# Tuning a minibinder against a ribonuclease inhibitor-like protein

The starting design is a 65-residue minibinder with three helices. Its target is a ribonuclease inhibitor-like protein from Megalobrama amblycephala, possibly just one domain of it.

Target sequence: MSFNDLQDSGVKLLSDGLKSPNCQLEKLRLCGCKVTDIGCGYLASALRSNPSHLRELDLRGNNLGESGVKMLSDLLNDPNCTLNKFMYVEQ

Starting design: MENLLISLLLNAPPKEAYLLFVIAAASQEEDEDEDFEKKKKRTKKKWEKPFKKILKKVEKLKASQ

Predicted structure:
């Protein structure tokens, strides 16, 4: 299994870890990991969880779709969410 | 970070748990100039010995149940 084969199932495992009170991850870079709107849903649910500490999420190189992008972009305006940087567009 | 690895090992096969852990650990490093693929390779090498120790602890825990 390579880093690029993470996919939505791997994202779910990380997302469940983010929900843990003992998890202090502030940044998560999942570039080119075959994440879809399904994985974005897992991340959005985790990031709305109190006590998430994640500030930065980098999902460039994935095919998130309009739905995936919206779910995570809306978190930037959510006062209960710690996320303040979301990258998904390649440059 | 060790608590995340233990959690992943309880919920996924060791190979998958370790790769997910390496991605998370490499994401925390502040190195603006370093390529992230290179960061992941370095992080994987850095944690190989700690990983084997933690895996043995988790395997013993599972076996005692």
């Amino acid at each position: 299994m390579s880093f690029n084969d993470l996919q939505d199932s791997g994202v779910k495992l990380l997302s469940d870890g983010l929900k843990s009170p003992n998890c202090q991850l502030e940044k998560l870079r999942l570039c080119g990991c075959k994440v879809t709107d399904i994985g974005c849903g897992y991340l959005a649910s985790a990031l709305r969880s109190n006590p998430s500490h994640l500030r930065e999420l980098d999902l460039r190189g994935n095919n998130l779709g309009e739905s995936g992008v919206k779910m995570l972009s809306d978190l930037l305006n959510d006062p209960n969410c710690t996320l303040n940087k979301f990258m998904y567009v390649e440059q | 970070m060790e608590n995340l690895l233990i959690s992943l090992l309880l919920n996924a096969p060791p190979k998958e748990a370790y790769l997910l852990f390496v991605i998370a650990a490499a994401s925390q490093e502040e190195d603006e100039d370093e390529d992230f693929e290179k960061k992941k390779k370095r992080t994987k090498k850095k944690w190989e010995k700690p990983f084997k120790k933690i895996l043995k602890k988790v395997e013993k825990l599972k076996a005692s149940q």

Every structure here is a computer model, and every outcome is a prediction from the modeled interface, with nothing measured.

The binder's second helix makes most of the contacts. Its Leu19, Val22 and Ile23 gather around target Phe3, while its Leu20 lies against target Leu6, Gly10, Leu13 and Leu14. Further along, binder Ser27 and Gln28 hydrogen-bond to the target backbone at Glu26, Lys27 and Arg29, where a loop runs into a strand. The first binder helix reaches target Leu13 and Leu25, and the third reaches target Phe3 and Arg29.

Each step makes substitutions in the binder and compares the result with the best design so far, the incumbent.

## Step 1: Q28Y

Binder Gln28, in the second helix, rests against target Leu25 and hydrogen-bonds to the backbone of target Glu26 and Lys27. With tyrosine there, the design ranks far worse, and the model cannot place it reliably. Glutamine's amide can both donate and accept hydrogen bonds, an arrangement that a bulky phenol probably cannot reproduce here.

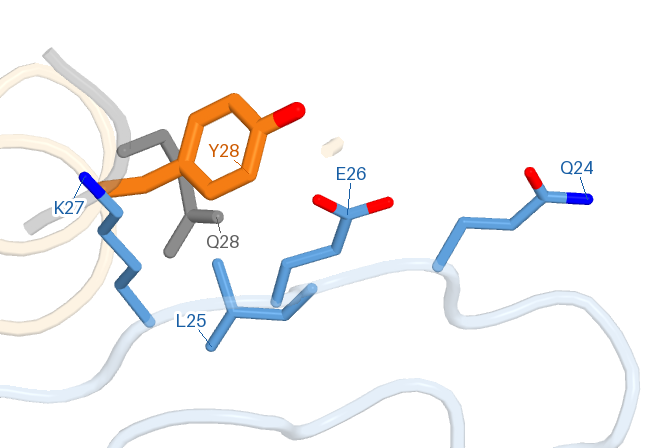
Q28Y near target Leu25, Glu26 and Lys27, with the old side chain in gray, the new one in orange and target residues in blue. Each close-up shows one of several predicted models, with close polar atoms joined by dashes; the description keeps to bonds found in a majority of the models.

## Step 2: M1E and Q28L

Binder Met1, at the chain's start, and Gln28 both touch target Leu25, and Gln28 also bonds to the neighboring backbone. The pair is predicted to be highly damaging, and no dependable pose emerges. Leucine has no side-chain hydrogen bonds to offer, and glutamate is a poor partner for a greasy surface, so either could be responsible.

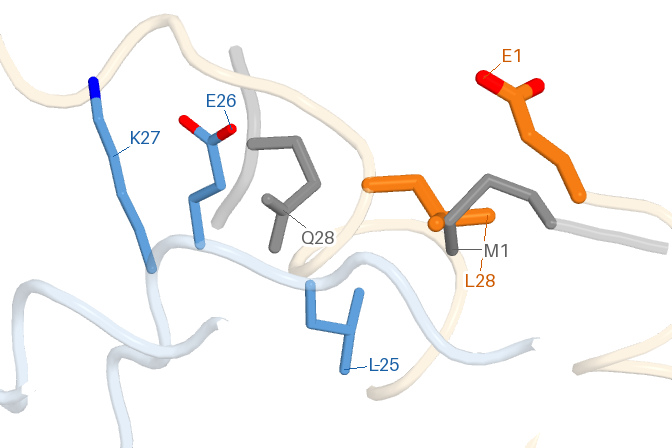
Q28L and M1E overlaid on the earlier design's pose, with target Leu25, Glu26 and Lys27.

## Step 3: E16W and Q28E

Binder Glu16, early in the second helix, contacts target Met1, while Gln28 holds the backbone at target Glu26 and Lys27. This variant ranks worse, with an uncertain placement. Glutamate keeps glutamine's shape but cannot donate a hydrogen bond and may be repelled by backbone carbonyls. The tryptophan's share cannot be separated out.

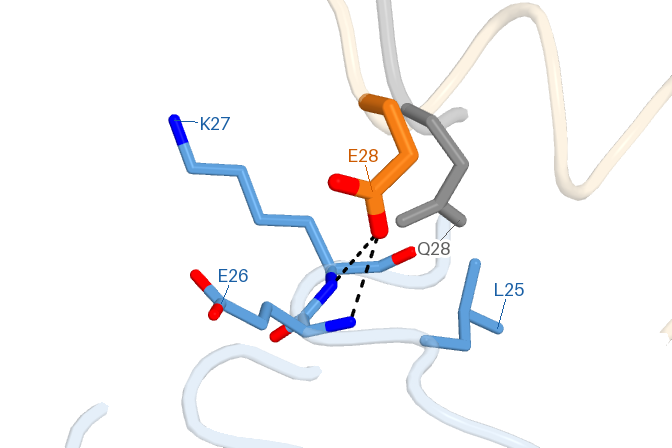
Q28E beside target Leu25, Glu26 and Lys27.

## Step 4: L19Y

Binder Leu19 leans from the second helix onto target Met1 and Phe3. Tyrosine is predicted to be tolerated, ranking about level with the incumbent, which stays. The new ring makes no consistent target contact, and the salt bridge from binder Glu30 to target Lys27 disappears. Apparently neither that bridge nor leucine's packing is essential.

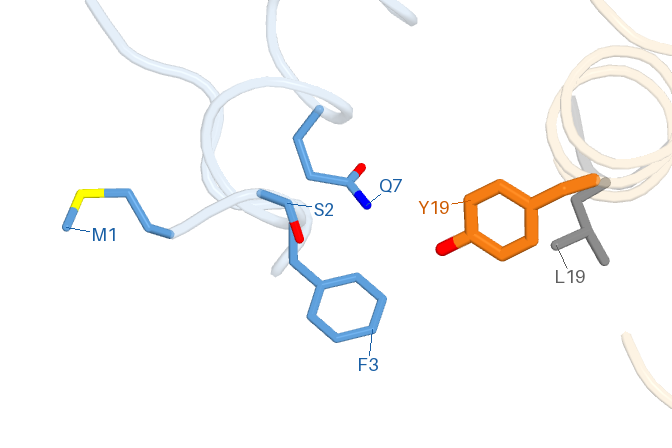
L19Y with target Met1, Ser2, Phe3 and Gln7.

## Step 5: E16F, L19Q and F36N

Binder Glu16 and Leu19 both touch target Met1, Leu19 also meets target Phe3, and Phe36 in the third helix lies against target Arg29. Together the substitutions rank worse and leave the pose unresolved. Since Leu19's contacts look dispensable, losing the ring at 36 or placing one at 16 may matter more, but neither is isolated.

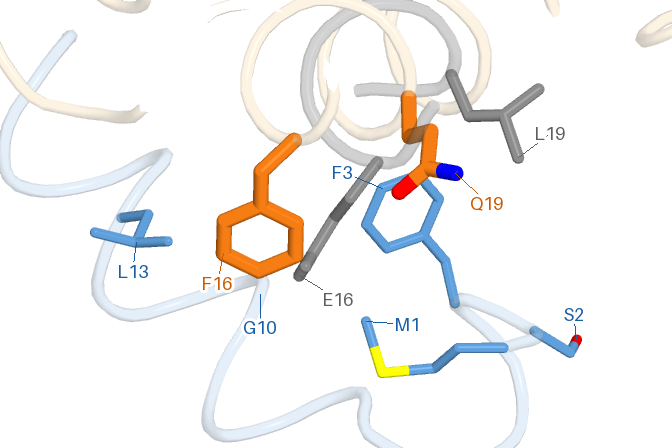
E16F and L19Q near target Met1, Phe3, Gly10 and Leu13.

## Step 6: V22D, A24I and S27E

All three lie in the binder's second helix. Val22 touches target Phe3, Ala24 touches target Leu25, and Ser27 sits against target Leu28 and Arg29, hydrogen-bonding to the latter's backbone. The combination is predicted to be damaging, and its position on the target is uncertain. Plausible causes include a charge beside the phenyl ring and crowding where two small residues used to fit.

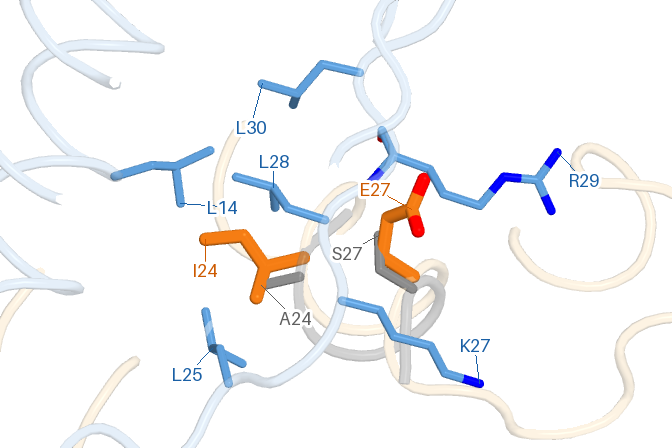
S27E and A24I overlaid on the earlier pose, with target Leu25, Lys27, Leu28 and Arg29.

## Step 7: I23D and S27A

Binder Ile23 contacts target Phe3, and Ser27, a helical turn later, bonds to the backbone of target Arg29. The result ranks far worse, with no trustworthy pose. Alanine should fit wherever serine does, but it lacks the hydroxyl, while aspartate brings charge into a hydrophobic patch. Both could be costly.

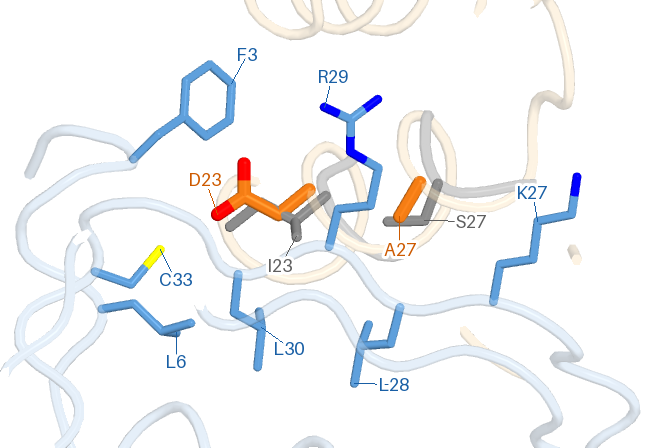
I23D and S27A overlaid on the earlier pose, among target Phe3, Leu6, Leu28 and Arg29.

## Step 8: K15W, L20M and I23Y

In the binder's second helix, Lys15 grazes target Met1, Leu20 covers target Leu6, Gly10, Leu13 and Leu14, and Ile23 meets target Phe3. This set ranks worse. Trp15 settles against target Met1 and Met20 keeps leucine's partners, but Tyr23 leaves Phe3 for target Leu30 and Cys33. The bridge from binder Glu30 to target Lys27 is also lost. Tyrosine may be too large to stay beside Phe3, though it is not tested alone.

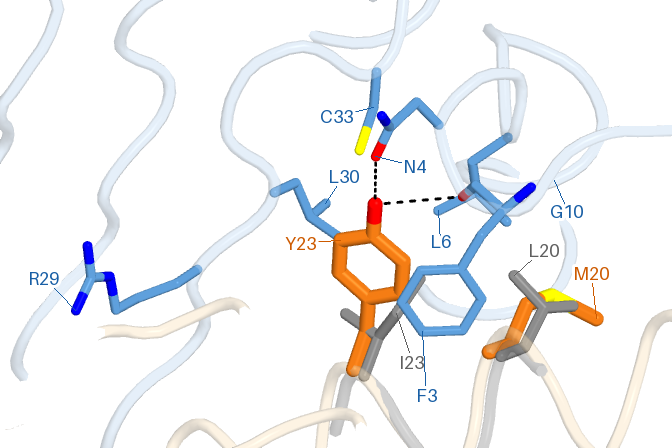
L20M and I23Y with target Phe3, Leu6, Gly10, Leu30 and Cys33.

## Step 9: E30D and K40M

Binder Glu30, in the loop after the second helix, forms a salt bridge with target Lys27, and Lys40 in the third helix touches target Phe3. The ranking hardly moves, so the incumbent stays. Asp30 keeps the bridge, Met40 keeps the contact, and binder Phe36 now reaches target Phe3 too. Each replacement seems to preserve its predecessor's role.

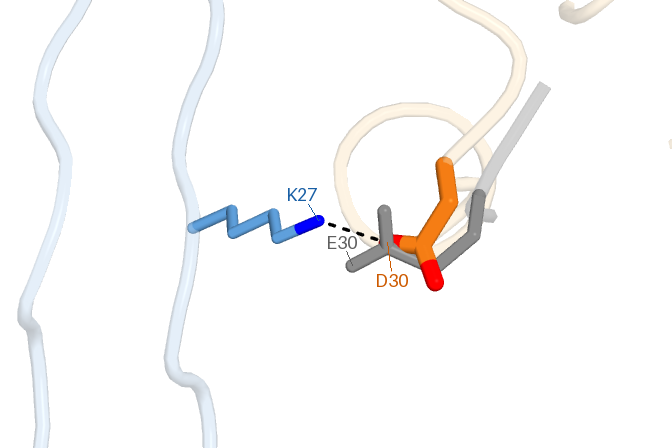
E30D next to target Lys27.

## Step 10: N3W, L19K and I23V

Binder Asn3, in the first helix, only brushes target Asn22. Leu19 contacts target Met1 and Phe3, and Ile23 also contacts Phe3. The trio ranks better and becomes the incumbent.

Trp3 spreads over target Gly17, Ser20 and Asn22. Lys19 still lies against target Phe3 and adds a hydrogen bond to the backbone of target Met1, while Val23 meets target Leu6. Binder Ser27 stops packing against target Arg29, and binder Lys39 is no longer close to that like charge. The extra covered surface and new bond could both help, but credit belongs to the group.

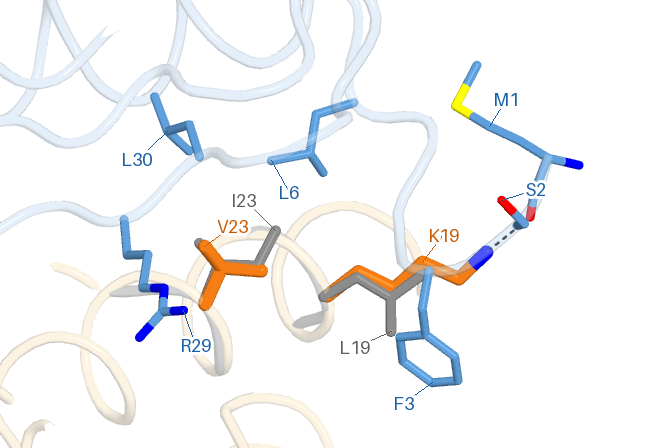
L19K and I23V with target Met1, Ser2, Phe3 and Leu6.

## Step 11: S27W

In the new incumbent, binder Ser27 touches target Leu28 and bonds to the backbone of target Arg29. Tryptophan is predicted to be severely damaging, and the model finds no convincing placement. This lone substitution suggests that a position so close to the target strand needs its small hydroxyl and has no room for an indole.

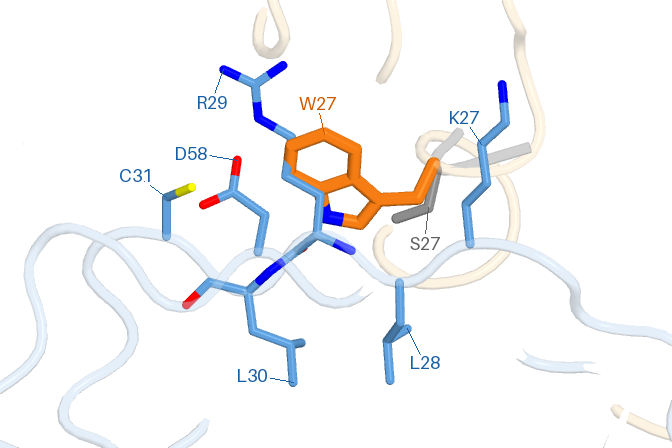
S27W overlaid on the earlier pose, against target Lys27, Leu28, Arg29 and Leu30.

## Step 12: S7F

Binder Ser7, a turn beyond Trp3 in the first helix, has no regular partner on the target. With phenylalanine, the design ranks far better and takes over as incumbent.

The ring lies on target Asp16 and Gly17. Glycine has no side chain, so it leaves a shallow spot on the target helix that a flat ring can cover, which likely explains the gain. Binder Ser27 also regains its packing against target Arg29, although binder Lys39 is again near that positive charge.

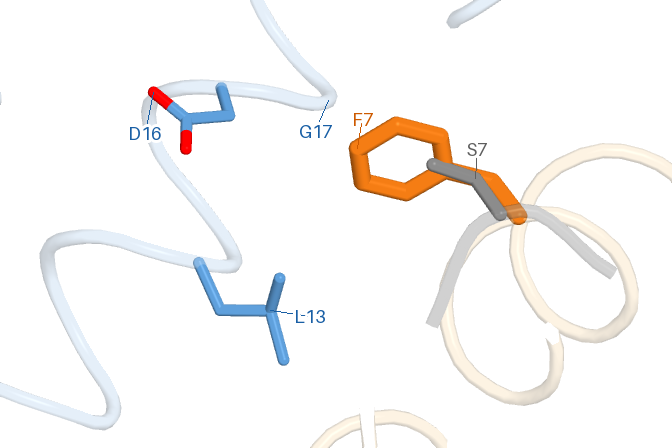
S7F with target Leu13, Asp16 and Gly17.

## Step 13: S27I, E30G and E37Q

Binder Ser27 bonds to the target strand at Arg29, Glu30 pairs with target Lys27, and Glu37 in the third helix skims target Asn4. These substitutions rank far worse, leaving no reliable pose. Isoleucine at 27 is the leading suspect, since it adds bulk and removes the hydroxyl, but glycine could also loosen the loop.

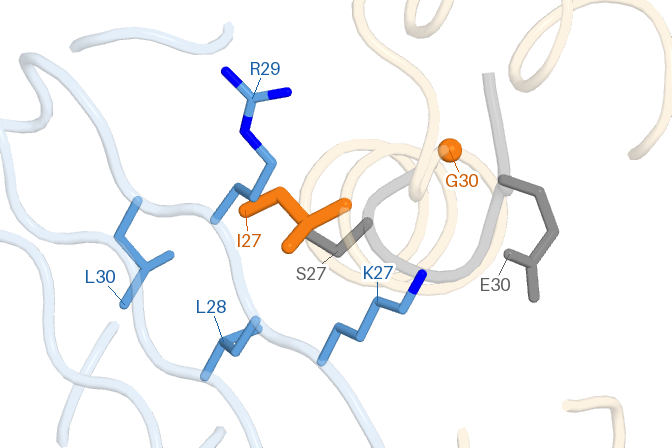
S27I and E30G overlaid on the earlier pose, with target Lys27, Leu28 and Arg29.

## Step 14: W3V and F36E

In the incumbent, binder Trp3 covers target Ser20, Asn22 and Cys23, and Phe36 rests on target Arg29. Replacing both rings is predicted to be strongly damaging, and the pose becomes uncertain. Valine probably covers too little of the target loop, and any attraction between glutamate and arginine fails to rescue the pair.

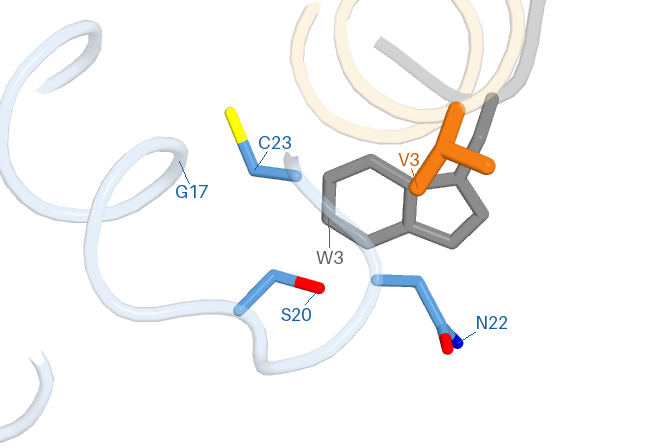
W3V near target Gly17, Ser20, Asn22 and Cys23.

## Step 15: W3E, K19A and V23T

Binder Trp3 lies on the loop around target Asn22, Lys19 touches target Met1 and Phe3, and Val23 touches target Phe3 and Leu6. The variant ranks far worse. Glu3 makes only glancing contact with target Asn22, Ala19 keeps just Phe3, and Thr23 keeps just Leu6. Packing thins at every changed site, which probably accounts for the drop without singling out one substitution.

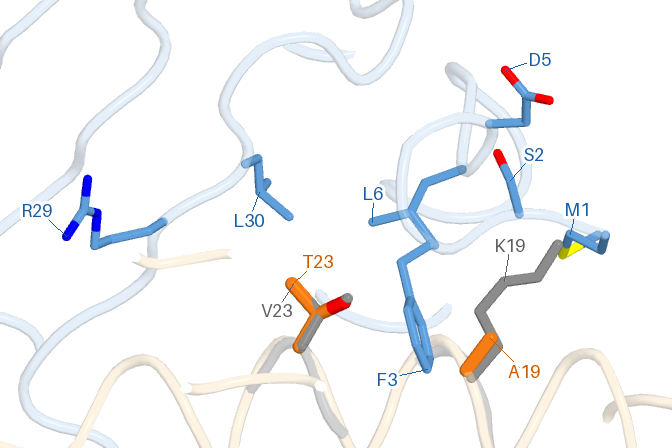
V23T and K19A with target Met1, Phe3, Asp5 and Leu6.

## Step 16: K40M

Binder Lys40 lies against target Phe3 and, in this incumbent, hydrogen-bonds to target Asn4. Methionine is predicted to be tolerated, with no real gain, so lysine stays. Met40 keeps the Phe3 contact and gives up the bond. As in step 9, a long flexible chain seems sufficient, charged or not.

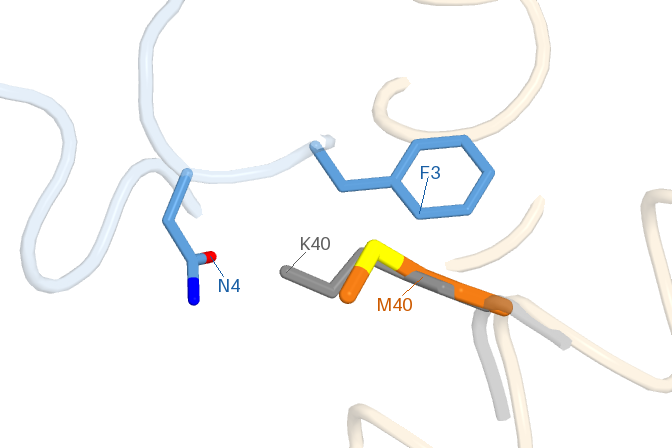
K40M beside target Phe3 and Asn4.

## Step 17: Q28I

Binder Gln28 still touches target Leu25 and bonds to the backbone of target Glu26 and Lys27. Isoleucine ranks far worse. It keeps the Leu25 contact but makes no hydrogen bonds, while binder Met1 and Leu4 come off target Leu25 and binder Val23 leaves target Phe3. The amide therefore seems to help position the wider interface, consistent with the tyrosine, leucine and glutamate variants.

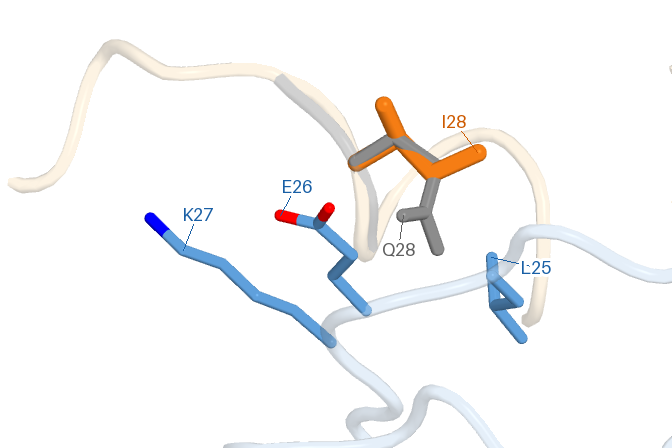
Q28I with target Leu25, Glu26 and Lys27.

## Step 18: A12I, V22M and K40M

Binder Ala12, in the loop between the first two helices, just reaches target Leu13. Val22 and Lys40 both contact target Phe3, and Lys40 bonds to target Asn4. The set is predicted to be very damaging, with no credible pose. K40M is tolerated alone, which points to added bulk at 12 or 22, or to two methionines crowding around Phe3.

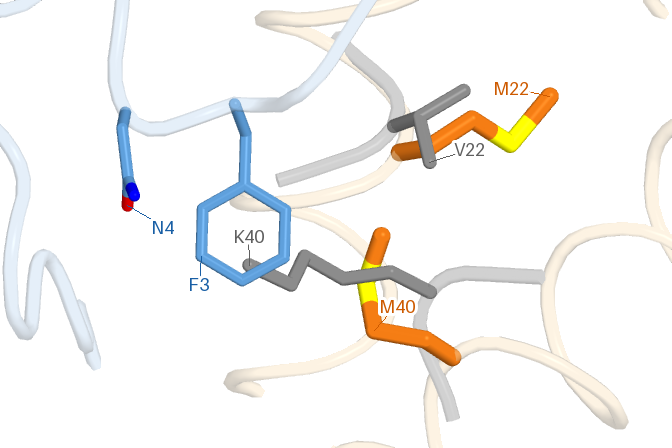
K40M and V22M around target Phe3 and Asn4.

## Step 19: A12G and E30F

Both positions are in binder loops: Ala12 lightly touches target Leu13, and Glu30 forms the salt bridge with target Lys27. This pair is predicted to be advantageous and replaces the incumbent.

Gly12 remains a marginal contact. Phe30 trades the bridge for packing against target Arg29, and its backbone hydrogen-bonds to target Lys27. Elsewhere, binder Leu4 moves from target Leu25 to Leu14, which binder Leu20 releases. Binder Lys19 gains packing and a hydrogen bond to the backbone at target Ser2, and binder Lys39 is no longer near target Arg29. A ring against arginine is often favorable, but glycine may also let the helices resettle, so the credit is shared.

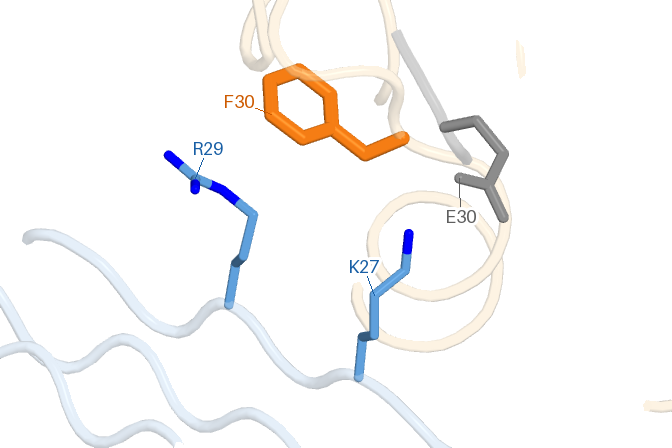
E30F with target Lys27 and Arg29.

## The final design

The best design is the one from step 19, carrying N3W, S7F, A12G, L19K, I23V and E30F. It ranks far better than the start, and its interface is predicted with confidence.

Final sequence: MEWLLIFLLLNGPPKEAYKLFVVAAASQEFDEDEDFEKKKKRTKKKWEKPFKKILKKVEKLKASQ

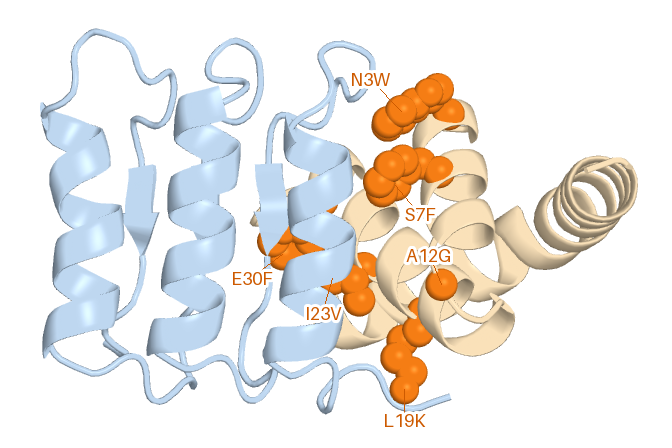
The final complex, with the target in pale blue, the binder in pale orange and side chains that differ from the start as orange spheres.

## What this target wants from a binder

The predictions favor a polar anchor on the target backbone from Glu26 to Arg29, supplied by a small hydroxyl at binder Ser27 and an amide at binder Gln28. Every variant that changes either ranks lower, so avoid bulk, charge or purely hydrophobic side chains there.

Around that anchor, they favor aromatic rings. The clearest case is binder Phe7 over target Asp16 and Gly17. Binder Trp3 on the target loop from Ser20 to Cys23, and binder Phe30 and Phe36 against target Arg29, are supported only by combined substitutions. The salt bridge to target Lys27 appears expendable.

Near target Phe3, Leu6 and Leu13, the favored designs keep modest aliphatic residues at binder positions 20, 22 and 23. Variants with polar or larger side chains at 22 or 23 rank worse, though always alongside other changes. Binder position 12 is best left small on similarly indirect evidence.

The edges allow more freedom. Binder position 40 accepts lysine or methionine, and position 19 accepts several side chains, with lysine in the final model lying along target Phe3 while reaching the Ser2 backbone and forming a salt bridge with target Asp5.